User: Which surface of this Vagococcus fluvialis protein, which has a saccharopine dehydrogenase NADP-binding domain, does my 91-residue minibinder cover?

Target: MKNKLLIIGGHGAVGSIILKDLIRKGIPESKIVIAGRNKEKMAAFIKKEKLAIDYLTLDIHQPVDKEVLKDIRMILMCIDQVGTEFVSELINLKIDYVDIYS

Starting binder: MSELEEAVEALRKTKIKAGPPAQELLELFKEMFLRYLRETPPEKKEEMARAFIALFASFIKLLLESPGRDPSPEDIERFLREAEEEFRRVQ

Reply: It covers a largely hydrophobic patch of helix and sheet, including target V14, L22, M74, V98 and I100, with K25 and R73 at the rim. The binder lays its first and third helices there and pairs a short strand with target Y97 to D99. All structures and outcomes here are computed, not measured. Each trial is compared with the parent, the best design so far.

User: Does L64F reduce the binder's affinity?

Reply: No, predicted affinity increases, and L64F is kept. In the third helix, leucine touches target L5 and M74. Phenylalanine retains those and reaches N3, K4, I27, K31 and R73, suggesting that the ring fills a recess that leucine leaves partly empty.

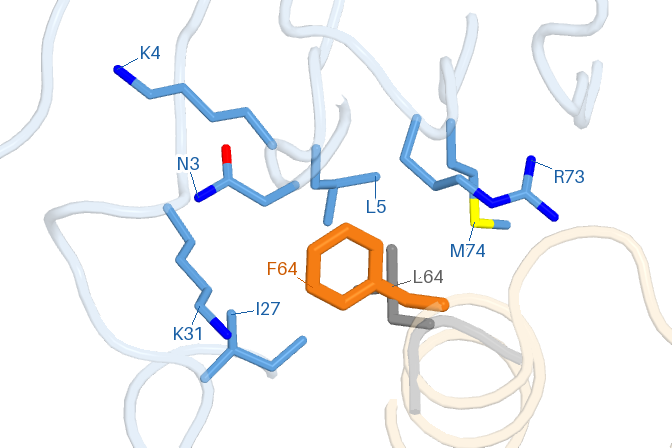
L64F amid target N3, K4, L5, I27, K31, R73 and M74, with the old side chain gray, the new one orange and target residues blue. These views use one predicted model apiece and draw its polar contacts as dashes; the discussion ignores those that don't recur across predictions.

User: What would you expect from G68E?

Reply: Expect roughly unchanged binding, so the parent stays. This loop glycine only grazes target R73 and D96, and glutamate finds no lasting partner.

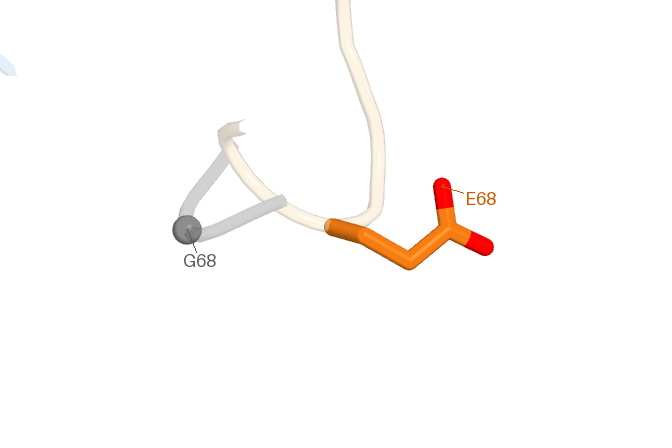
G68E, with the old binder overlaid on the new pose and no target residue near enough to draw.

User: Tell me whether E6M/A57Y affects binding.

Reply: Predicted binding weakens greatly, and the pair is dropped. In the first helix, M6 loses glutamate's contact with target V14. In the third, alanine sits against target D21, L22 and K25, while tyrosine trades L22 for I18. The ring may be too bulky, though either substitution could be responsible.

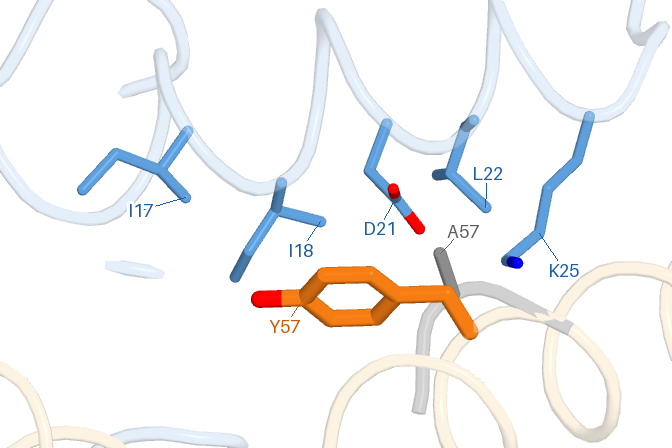
A57Y beside target I17, I18, D21, L22 and K25.

User: How does T14A fare against the parent?

Reply: It fares better in the prediction and joins L64F. Both threonine and alanine at this loop position rest on target I100, but binder A10 now reaches I100 too. The smaller side chain may let the first helix settle closer.

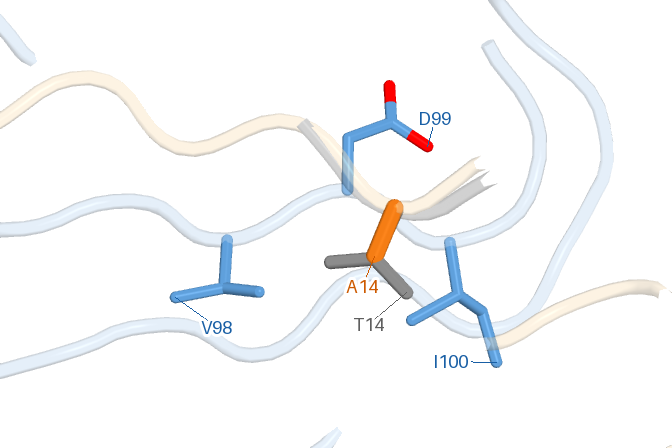
T14A near target V98, D99 and I100.

User: If I introduce S58E/K61W, does binding go down?

Reply: No, modelled binding holds steady, and the parent stays. Position 58 exchanges a hydrogen bond to target K25 for a salt bridge. Tryptophan at 61 keeps target I27 and swaps K25 for K31. Binder A54 and A57 also lose K25, so gains and losses may cancel.

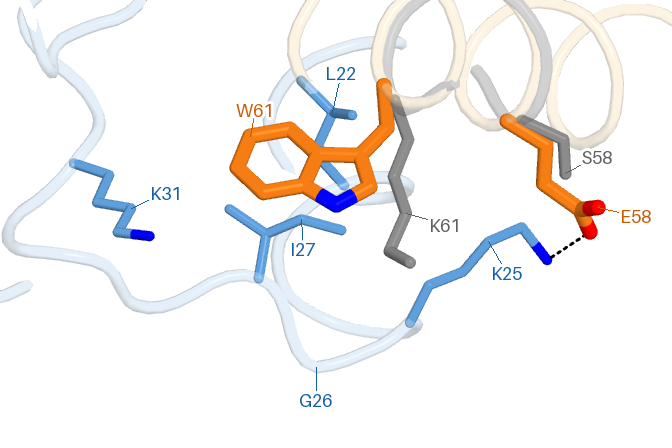
S58E/K61W with target L22, K25, G26, I27 and K31.

User: Does A57I reduce affinity?

Reply: Yes, predicted affinity decreases, so alanine stays. Isoleucine keeps target D21, L22 and K25 and adds I18, but the binder's first helix loses contacts with target A13 and V14. As with tyrosine, extra bulk here probably shifts how the binder sits.

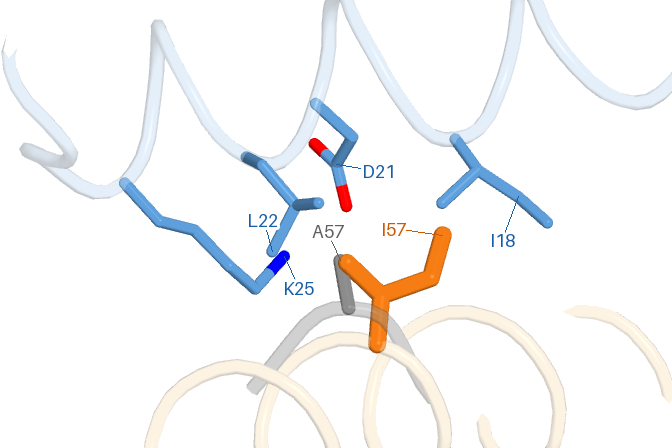
A57I against target I18, D21, L22 and K25.

User: What would you expect from K61Y?

Reply: Expect about the same binding, and no new parent. Lysine lies on target K25 and I27, tyrosine only on I27. Given the tryptophan trial too, this position seems to tolerate a ring without profiting from it.

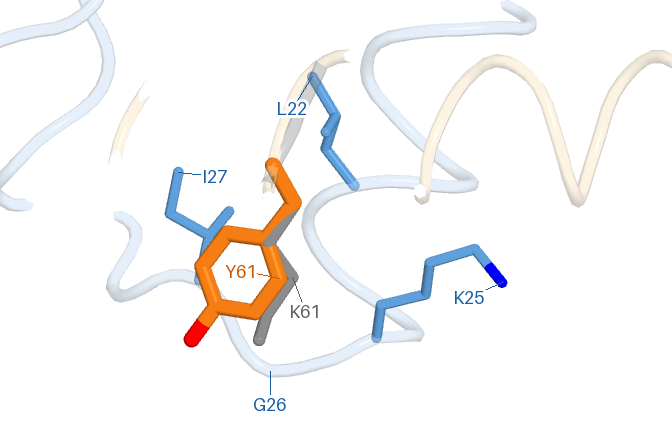
K61Y near target L22, K25, G26 and I27.

User: Does L63A affect binding?

Reply: It seems to: predicted binding weakens, and leucine stays. Alanine still touches target M74, but the binder's strand loses K15's backbone hydrogen bond with target D99 and I16's contact with V98. Leucine's bulk may help hold helix and strand in position.

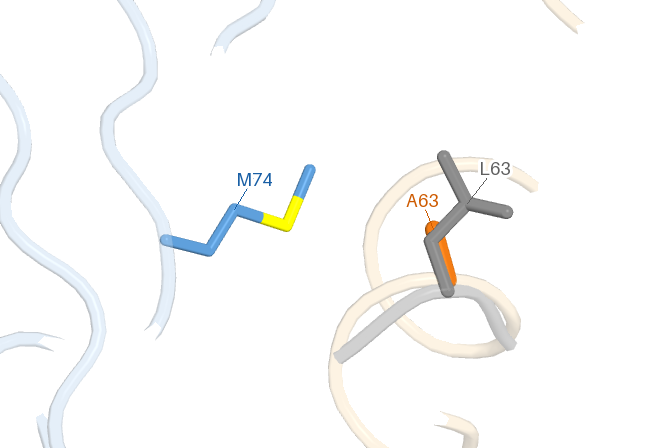
L63A next to target M74.

User: How does L11K fare?

Reply: It is predicted to fare worse and is set aside. Leucine in the first helix rests on target I100, whereas lysine makes no lasting contact, and binder E6 and A7 leave target V14. A charge probably suits this greasy spot poorly.

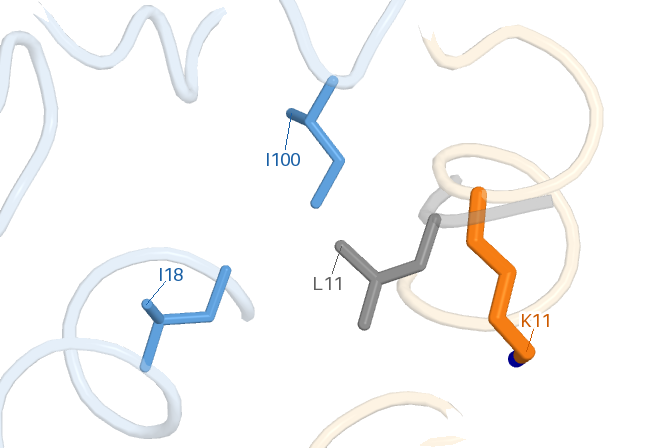
L11K with target I18 and I100.

User: If I introduce F56M, does binding go down?

Reply: Yes, modelled binding drops, so phenylalanine stays. The ring spans target I18 and I100, while methionine holds neither, and binder I60 loses target M74 and V98. A broad, rigid side chain appears to fit better than a flexible one.

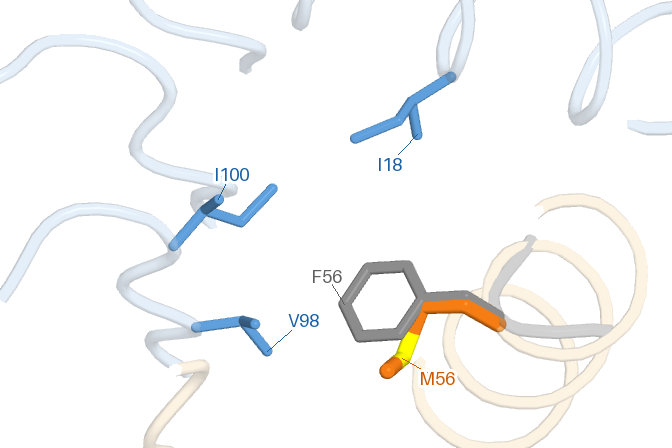
F56M facing target I18, V98 and I100.

User: Does E3Q/I16V/A54I/I60L reduce affinity?

Reply: Yes, computed affinity decreases, and the set is dropped. Q3 goes from resting on target A13 to hydrogen bonding with its backbone and touching I17. V16 keeps target V98, and I54 keeps a backbone bond to K25. Leucine at 60 holds M74 and V98 but trades L22 for L76, while binder F56 loses I18. That may disturb the central packing, but no substitution is isolated.

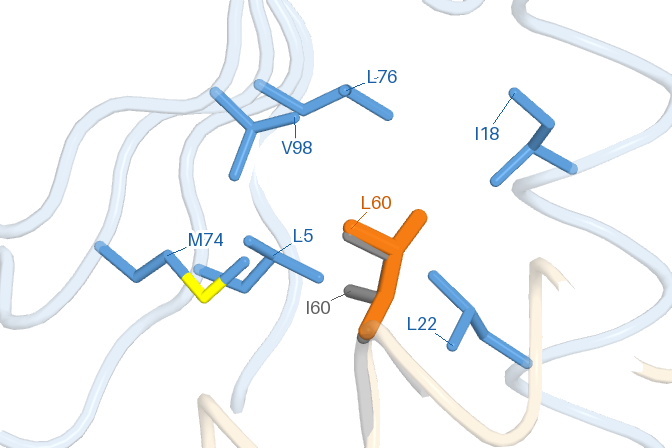
I60L among target L5, I18, L22, M74, L76 and V98.

User: What would you expect from K30I/L55E?

Reply: Expect stronger binding, probably, and both join the parent. Position 30, in the second helix, stays clear of the target either way. L55 has no steady partner, but glutamate forms a salt bridge with target K25, and binder K17 gains one with D99. Charge pairing at the rim is a plausible cause, though K30I may contribute indirectly.

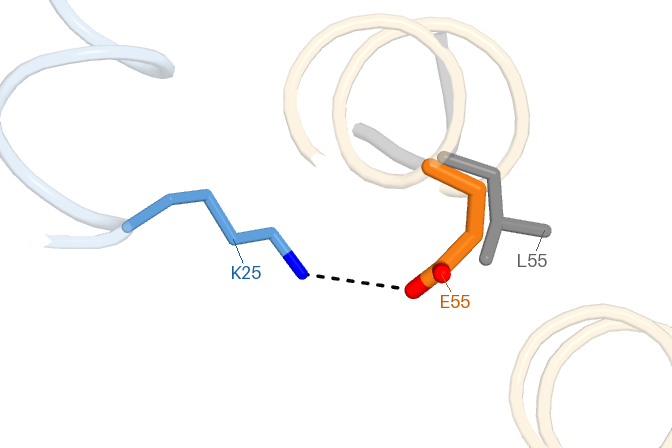
L55E beside target K25.

User: Tell me whether I60V/R69G affects binding.

Reply: Predicted binding weakens, so the parent stays. Isoleucine at 60 bridges target L22, M74 and V98, while the shorter valine reaches only L22. In the loop, glycine gives up arginine's salt bridge with target D96. Thinner central packing could explain the loss, but this trial cannot separate the two.

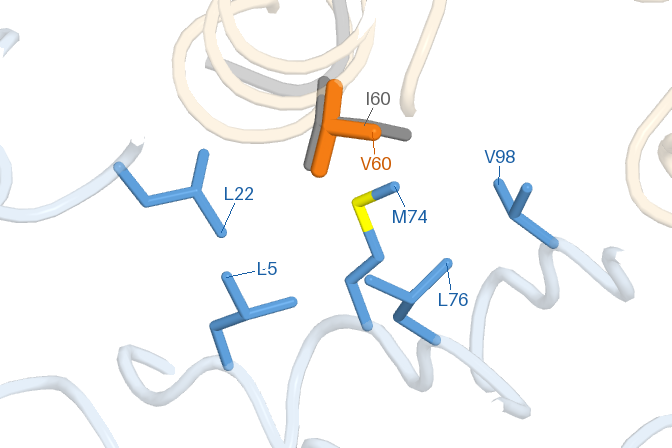
I60V with target L5, L22, M74, L76 and V98.

User: How does A7L/P20A/E55L/L63A fare?

Reply: It fares far worse in the prediction and is discarded. L7 still touches target V14 and A63 still touches M74, but A20 loses proline's contact with D96, and L55 forfeits the K25 salt bridge. L63A is unfavorable alone, and the others may add to the cost.

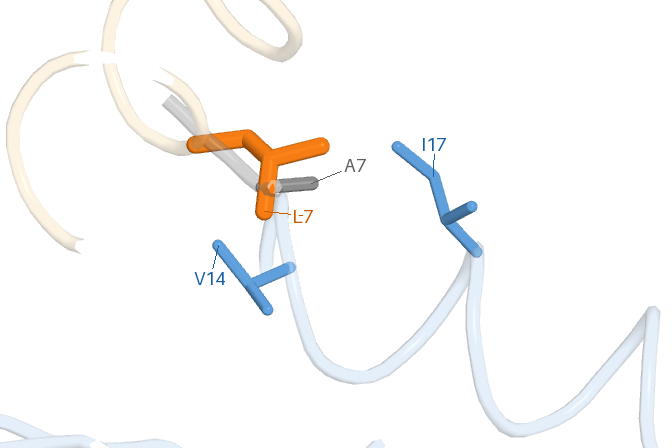
A7L near target V14 and I17.

User: If I introduce S58A, does binding go down?

Reply: No, it is predicted to hold steady, and the parent stays. Alanine leans on target K25 in place of serine's hydrogen bond, so that bond looks dispensable.

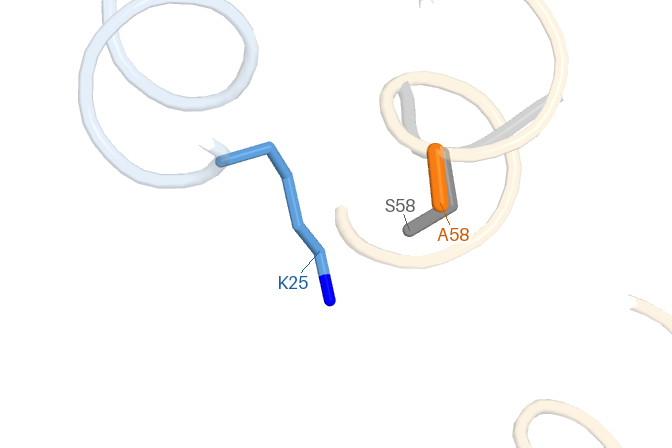
S58A next to target K25.

User: Does L4V/L11I/I16V/R69G reduce affinity?

Reply: No, predicted affinity increases, and the set is kept. Position 4 moves from no steady contact to grazing target I17. Binder I11 keeps target I18 but leaves I100, and V16 sits more firmly on V98. G69 replaces the salt bridge to D96 with a backbone hydrogen bond. Binder E6 gains a hydrogen bond to target Y101, while K17 loses its D99 salt bridge. I16V and R69G also appear in losing sets, so context may matter, and no single substitution earns the credit.

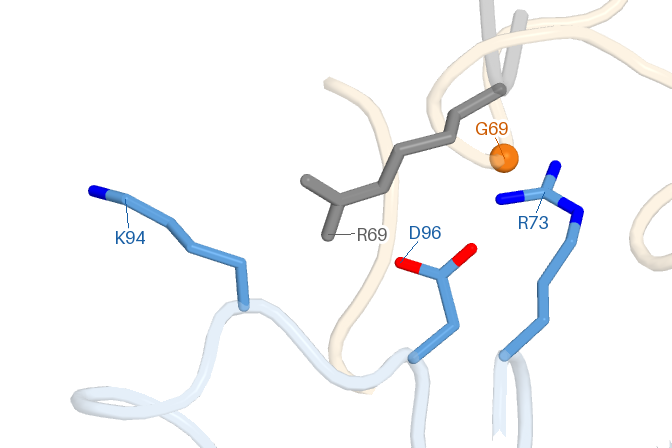
R69G near target R73, K94 and D96.

User: Which design is best overall?

Reply: This latest one, carrying L4V/L11I/T14A/I16V/K30I/L55E/L64F/R69G. It is predicted to bind far better than the start, with a confidently modelled interface.

Final binder: MSEVEEAVEAIRKAKVKAGPPAQELLELFIEMFLRYLRETPPEKKEEMARAFIAEFASFIKLLFESPGGDPSPEDIERFLREAEEEFRRVQ

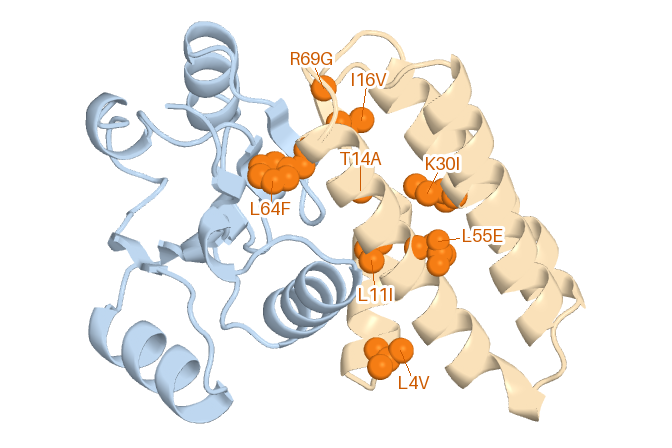
The whole final complex, with the target pale blue, the binder pale orange and side chains that differ from the start as orange spheres.

User: What does this target want from a binder?

Reply: The predictions favor a closely fitted hydrophobic face on the third helix: phenylalanine at 64 in the recess around target L5, I27 and M74, phenylalanine at 56 over I18 and I100, and leucine at 63 on M74. Isoleucine at 60 looks preferable, although its replacements come only in combinations. Alanine suits 57, against target D21 and L22, and 14, against I100. Position 11 favors a hydrophobic side chain, and the binder's strand pairs its backbone with target Y97 and D99.

At the rim, glutamate at 55 facing target K25 is probably helpful, while 58, 61 and 68 tolerate the changes tried. The predictions argue against bulk at 57, lysine at 11, methionine at 56 and trimming 63 to alanine.